# Editing an antibody against a bacterial glyoxalase-family protein

The starting design is an antibody Fv, and its target is a bacterial glyoxalase/fosfomycin resistance/dioxygenase domain-containing protein.

Starting design: VH: QVQLVQSGAEVKKPGASVKVSCKAFGYTFTNYSIHWVRQAPGQGLEWVGWINASGNYTNYAQKFQGRVTMTRDTSISTAYMELSRLRSDDTAVYYCARWDYFMFALSIWGQGTMVTVSS VL: DIQMTQSPSSVSASVGDRVTIACRASESVISQLNWYQQRPGKAPQLLIYAASSLQSGVPSRFSGSGSGTDFTLTINSLQPEDFATYYCQQSDLLPYTFGGGTKLEIK

Target: MPITPCLVFNGNTREAIHYYAKVFGQDIPDIMEFGPGNGPDGQPFEKDVQSLVLHSQLIIHGTRVMFSDAMPHDPVAIGQNVTLALHLPDVQIIHETFDKLAQDGNVIMPIQKTFWSEAYGIVEDPLGVQWQLNHEVSEVTA

In silico complex, binder last:
Amino acid sequence: MPITPCLVFNGNTREAIHYYAKVFGQDIPDIMEFGPGNGPDGQPFEKDVQSLVLHSQLIIHGTRVMFSDAMPHDPVAIGQNVTLALHLPDVQIIHETFDKLAQDGNVIMPIQKTFWSEAYGIVEDPLGVQWQLNHEVSEVTA
Amino acid sequence: QVQLVQSGAEVKKPGASVKVSCKAFGYTFTNYSIHWVRQAPGQGLEWVGWINASGNYTNYAQKFQGRVTMTRDTSISTAYMELSRLRSDDTAVYYCARWDYFMFALSIWGQGTMVTVSS
Amino acid sequence: DIQMTQSPSSVSASVGDRVTIACRASESVISQLNWYQQRPGKAPQLLIYAASSLQSGVPSRFSGSGSGTDFTLTINSLQPEDFATYYCQQSDLLPYTFGGGTKLEIK
Repeated sequence: MPITPCLVFNGNTREAIHYYAKVFGQDIPDIMEFGPGNGPDGQPFEKDVQSLVLHSQLIIHGTRVMFSDAMPHDPVAIGQNVTLALHLPDVQIIHETFDKLAQDGNVIMPIQKTFWSEAYGIVEDPLGVQWQLNHEVSEVTA
Repeated sequence: QVQLVQSGAEVKKPGASVKVSCKAFGYTFTNYSIHWVRQAPGQGLEWVGWINASGNYTNYAQKFQGRVTMTRDTSISTAYMELSRLRSDDTAVYYCARWDYFMFALSIWGQGTMVTVSS
Repeated sequence: DIQMTQSPSSVSASVGDRVTIACRASESVISQLNWYQQRPGKAPQLLIYAASSLQSGVPSRFSGSGSGTDFTLTINSLQPEDFATYYCQQSDLLPYTFGGGTKLEIK
């Protein structure tokens, strides 16, 4: 897939990775930290940067989702115009995933039947990421 | 100091309702869901339900559906559980507990509220 | 609902003993299994989350292991303060069910 989501957080990406691993029932992935590596002027990174997440990833229902921390002096803003949409054929998994994301988050639209789906809902998780959860059967008539 | 402090013991007659409060201290109340767990005398722990962090979504164990209502008031950092149409087998200690979302566990517990239902 | 079965229901042991408590789930809970300690007249306290991770402040004599359906809590070198009832809980699928408890008594 040439386009891959990358979730960037302000210093809590290790916590985020552990959270999403539990939500999606996966082992904790390898986490690459900045470490003492080559900082901007050839100096080691500051100690508070060294433990931040440079790169990690999860494979969520076959899609690669990447993770990294923003630098402390250049934090990210949590926006609302880009969401993650999860499409699954199993209504039970849609409900289970929705409840896990909602438990420490905010429900925008409870799971409900729509004209296109047996189960559709919208939730913001505790990390501020918005999800659309949608029941979708693979061989749907056009 | 992170803690949950619950309201005092209640004695109720069958058919009445009870509302137990749970006040949070020492953490950002709106970042965490609150769960309720009960324990009948001499018995084990039984999960009752949760209210989510924002307070707009709940999940109740099937046996309590239609009799329990969980709410929260963010202005005073307090969660509530109301149980209606009380029966003698609702006699128990009711605990509130804070869920920690990266542990998937109940990390902080209130001291418990004894609810006795007798005629 | 996922049923959680603990064994034994009680155990008598002496200070310094090694004690092992078992917990079995009726279906896989992956590693989302927690252990709580409840002293008489007190609220439960979290000991172990995610099957094997110790909560902050829990002594290293406590350890947890297992995945899937079979889990154990082990107390190495039992201390006087460890006499309590221990509960497992699965946190994979609602409702988050508890085991029946194991009462640990001083011999």

All structures and outcomes here are a model's predictions, unverified by experiment. Numbering runs sequentially along each chain.

The antibody centres on target Q103 and D104, where a helix gives way to a loop. Heavy-chain S33, H35, W50, N52, A53 and W99 surround this spot, along with light-chain Y96. Heavy-chain CDR-H2 follows the target onward to V107, while CDR-H3 reaches the helix bearing target E15, Y19 and K22. Light-chain D92 forms a salt bridge with target K100.

1. Heavy-chain Y32H + Y101M ranks better than the start and becomes the current lead. Position 32 only grazes target D104 with either side chain. The flexible methionine keeps the tyrosine's contacts with target Y19, D104 and P126 and also reaches L127. That may mean a closer fit, though neither edit is tested alone.

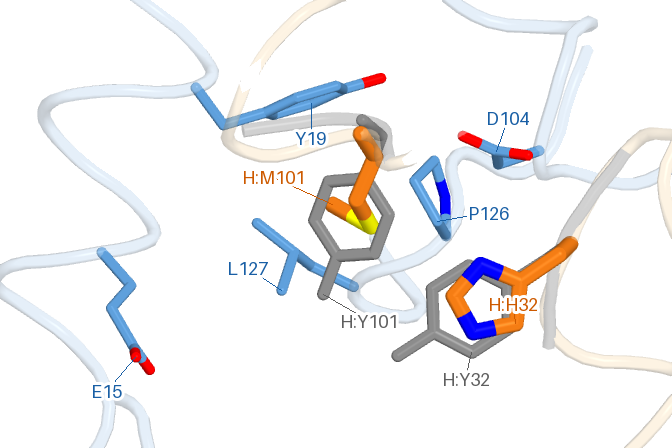
Heavy-chain Y101M + Y32H near target Y19, D104, P126 and L127, with old side chains gray, new ones orange and target residues blue. In every panel, a dashed line is a polar contact in that particular model; the text goes by what most predictions agree on, which may be fewer bonds.

2. Heavy-chain S54A + F102L scores above the current lead, and both edits are kept. Alanine gives up serine's side-chain hydrogen bonds to target G105 and N106 but retains the backbone bond to G105. Leucine stays against target E15 and loses Y19. These losses do not explain the gain.

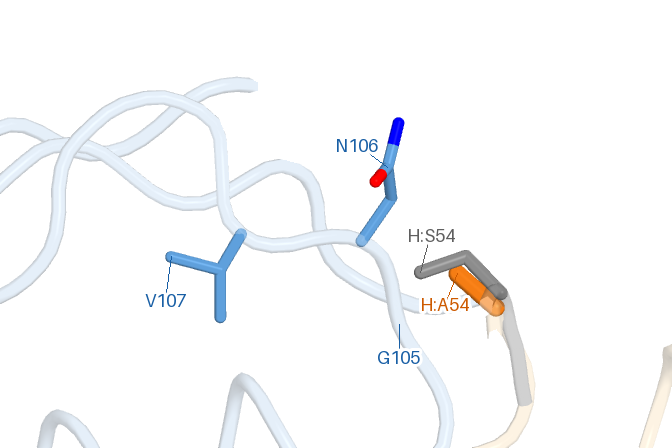
Heavy-chain S54A beside target G105, N106 and V107.

3. Heavy-chain N31T + N52F with light-chain L93Q ranks far worse and is dropped. The model cannot place this variant reliably. Previously, heavy-chain N31 brushed target D104, light-chain L93 rested on E96, and heavy-chain N52 hydrogen-bonded to the backbone of A102 and G105. A phenyl ring cannot make those bonds, which is one possible cause.

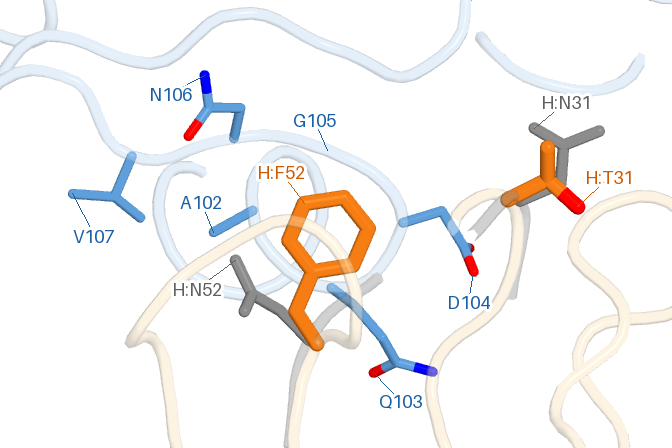
Heavy-chain N52F + N31T laid onto the earlier pose, beside target A102 to V107.

4. Heavy-chain N31K + W99Y is expected to hurt and is not kept. Position 31 stays peripheral. Tyrosine lies against target Q103 and D104 but lacks tryptophan's hydrogen bond to D104. Heavy-chain W50 and N52 also lose bonds to the target, suggesting a disturbed central pocket.

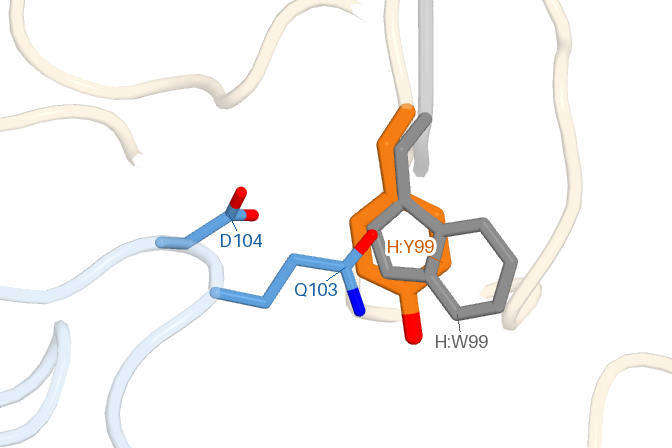
Heavy-chain W99Y beside target Q103 and D104.

5. Heavy-chain M101K + F104W with light-chain Q32E outperforms the current lead in silico and replaces it. Lysine preserves methionine's packing and adds a salt bridge to target E15. Glutamate trades a hydrogen bond to the backbone of target K22 for a salt bridge with its side chain. Tryptophan keeps target Y19 and K22 and exchanges V23 for K100. Charge pairing plausibly outweighs some hydrogen bonds lost elsewhere.

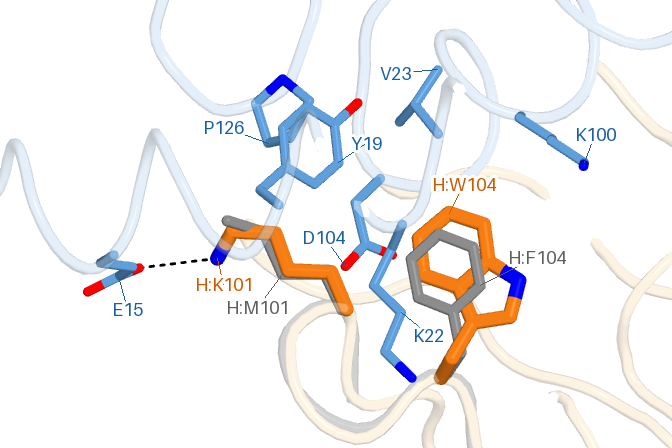
Heavy-chain M101K + F104W among target E15, Y19, K22, V23 and K100.

6. Heavy-chain S33N + A53N scores far below the current lead, which stands. Both asparagines find hydrogen bonds around target Q103 and D104, but the binder's backbone bonds from position 33 to D104 and from 53 to Q103 disappear. Larger side chains may prevent the close approach that these need.

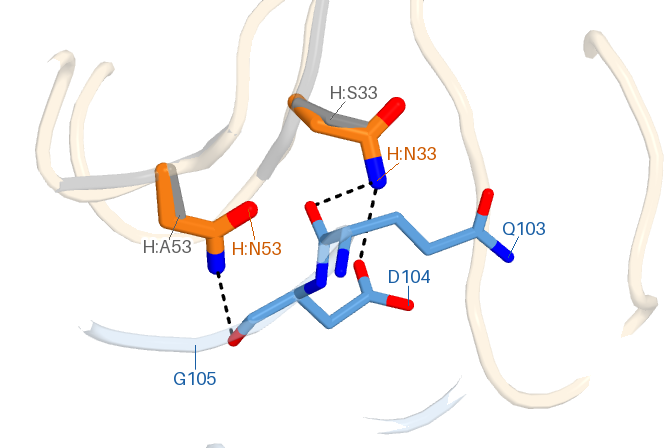
Heavy-chain S33N + A53N beside target Q103, D104 and G105.

7. Heavy-chain A54S + W104F ranks about level with the current lead, so neither reversion is adopted. Serine regains its bonds to target G105 and N106. Phenylalanine touches target V23 instead of Y19, keeping K22 and K100. Unless the effects cancel, both positions seem to accept either residue.

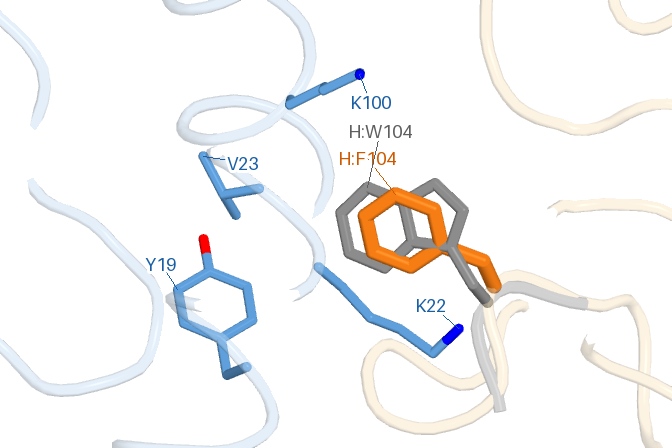
Heavy-chain W104F near target Y19, K22, V23 and K100.

8. Heavy-chain N31H + S33T scores about the same, leaving the current lead in place. Histidine, like asparagine, hardly reaches target D104. Threonine keeps the backbone bond to D104 and gains another bond there, while losing serine's bond to Q103. Some CDR-H2 contacts also go, but a small hydroxyl side chain appears tolerated.

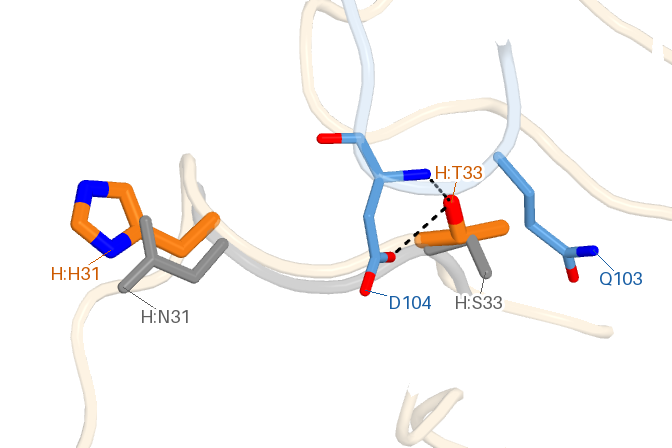
Heavy-chain S33T + N31H beside target Q103 and D104.

9. Heavy-chain A53S + A54H + Y57N underperforms in silico and is set aside. Serine adds hydrogen bonds to the target's loop, but histidine loses the backbone bond to G105. Tyrosine had covered target F98, A102 and V107 and bonded to D99, whereas asparagine reaches only V107. Either loss could be responsible.

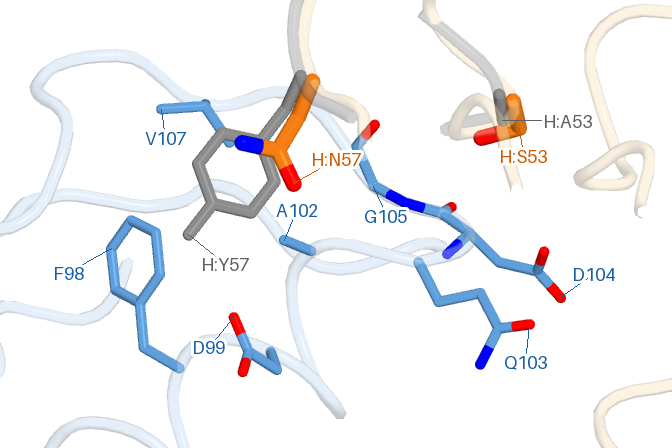
Heavy-chain A53S + Y57N near target F98, D99, D104, G105 and V107.

10. Heavy-chain W99K with light-chain D92E is expected to hurt badly and is discarded. Lysine gains a salt bridge to target D104. Glutamate keeps the bridge to target K100 but loses the backbone hydrogen bond to it, and heavy-chain S33 loses its bond to Q103. A new charge pair apparently cannot offset these losses and the missing aromatic ring.

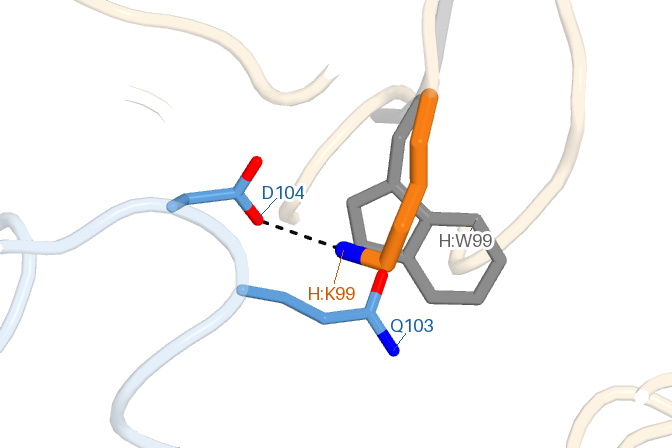
Heavy-chain W99K beside target Q103 and D104.

11. Heavy-chain A53N + Y57Q + W99H ranks far worse, and nothing carries forward. Asparagine and histidine both add hydrogen bonds at target D104. However, glutamine loses target F98, D99 and A102, and heavy-chain A54 loses its backbone bond to G105. As in step 9, extra polar contacts seem a poor exchange for aromatic packing and backbone pairing.

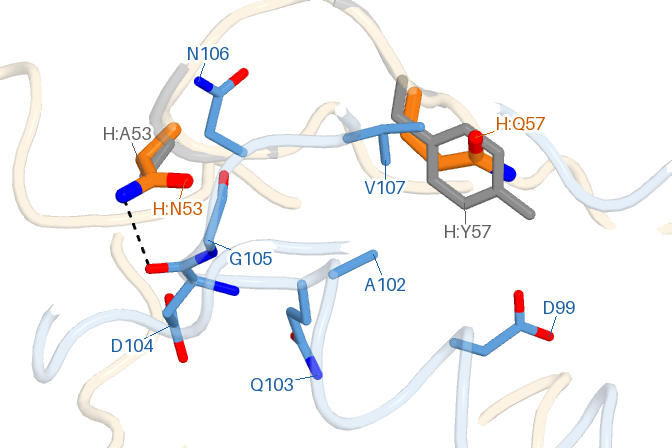
Heavy-chain A53N + Y57Q near target D99 and A102 to V107.

12. Heavy-chain Y57H + K101Q with light-chain Y96S scores far below the current lead and is rejected. Histidine preserves tyrosine's contacts, so suspicion falls on the other edits. Glutamine loses the salt bridge to target E15 and touches only P126, while serine loses the hydrogen bond to target Q103.

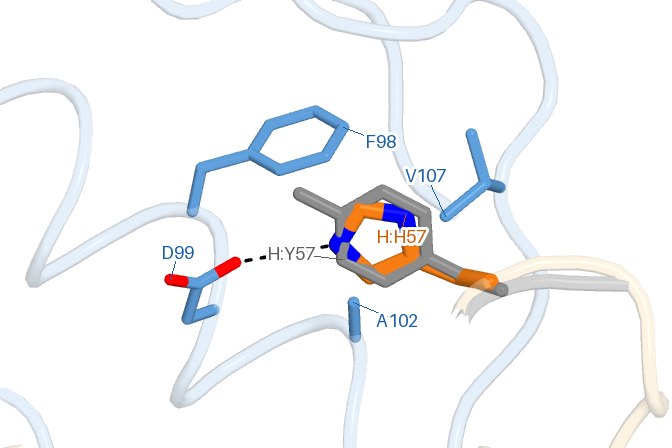
Heavy-chain Y57H beside target F98, D99, A102 and V107.

13. Heavy-chain A54S + N56S + K101Q underperforms by a wide margin in silico and is not kept. The serine at 56 maintains the contacts with target N106 and V107, while position 54 loses its backbone pairing with G105. Glutamine keeps lysine's packing but not the bridge to target E15. Together with step 12, this suggests that the charge matters.

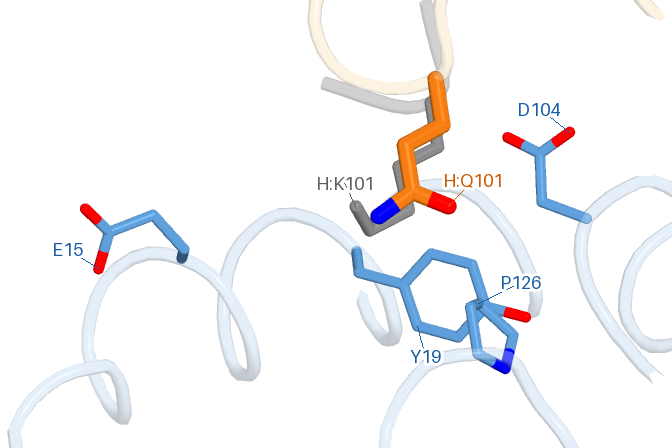
Heavy-chain K101Q among target E15, Y19, D104 and P126.

14. Heavy-chain H35Q + N52F + N56D is expected to hurt severely and is dropped. No dependable pose emerges, so the new contacts are unknown. The original residues hydrogen-bonded to target Q103 and the stretch from A102 to V107. N52F also appears in step 3, making it a suspect, though it is never isolated.

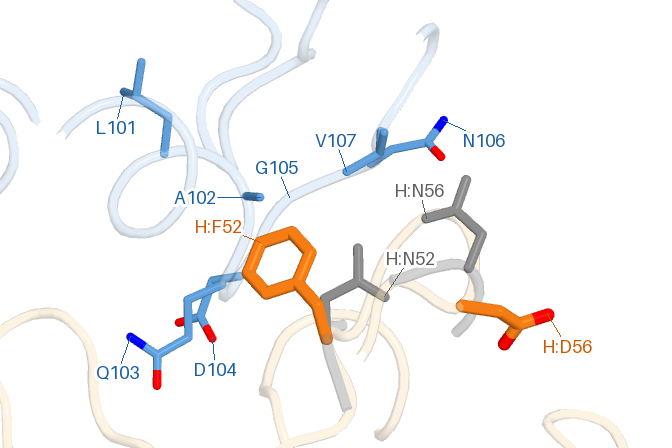
Heavy-chain N52F + N56D superimposed on the earlier pose, beside target L101 to V107.

15. Heavy-chain A54S + W104G ranks worse, so the current lead stays. Serine restores its side-chain bonds, but glycine gives up target Y19 and K100 and scarcely meets K22. Step 7 differs only in having phenylalanine here and ranks level, which points to the missing ring.

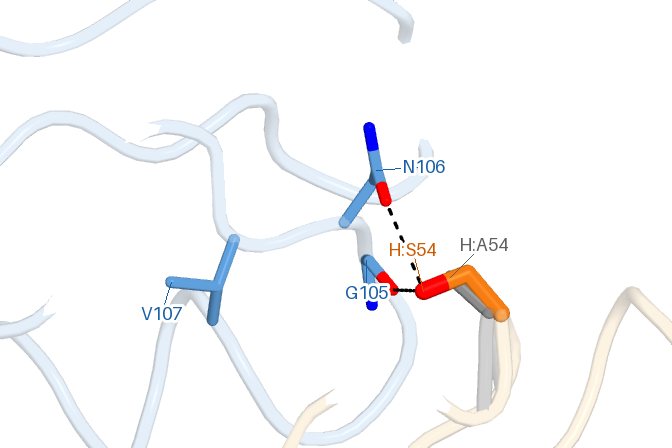
Heavy-chain A54S next to target G105, N106 and V107.

The best design overall comes from step 5. It ranks far better than the start, with a confidently predicted interface, and carries heavy-chain Y32H + S54A + Y101K + F102L + F104W and light-chain Q32E.

Final design: VH: QVQLVQSGAEVKKPGASVKVSCKAFGYTFTNHSIHWVRQAPGQGLEWVGWINAAGNYTNYAQKFQGRVTMTRDTSISTAYMELSRLRSDDTAVYYCARWDKLMWALSIWGQGTMVTVSS VL: DIQMTQSPSSVSASVGDRVTIACRASESVISELNWYQQRPGKAPQLLIYAASSLQSGVPSRFSGSGSGTDFTLTINSLQPEDFATYYCQQSDLLPYTFGGGTKLEIK

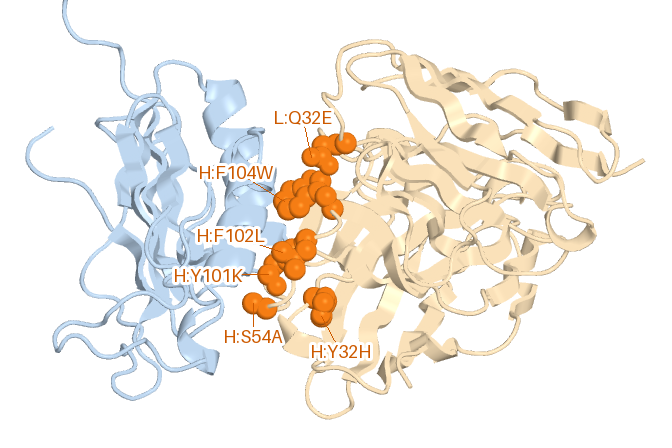
The final complex, with the target pale blue, the binder pale orange and side chains that differ from the start as orange spheres.

The predictions favor a close fit around target Q103 and D104. That means small residues at heavy-chain 33 and 53, alanine or serine at 54, asparagine at 52 and tryptophan at 99, with heavy-chain H35 and light-chain Y96 bonding to Q103. On the flanks, they favor aromatic rings at heavy-chain 57, over target F98, A102 and V107, and at heavy-chain 104, against target K22 and K100. They also favor matched charges: heavy-chain K101 with target E15, light-chain E32 with target K22, and light-chain D92 with target K100.

Because the edits come in groups, most single-position lessons are inferences. With that caveat, the predictions argue against adding bulk at heavy-chain 52 or 53, removing the flanking rings, neutralizing heavy-chain K101, or sacrificing backbone pairing and packing for extra polar contacts.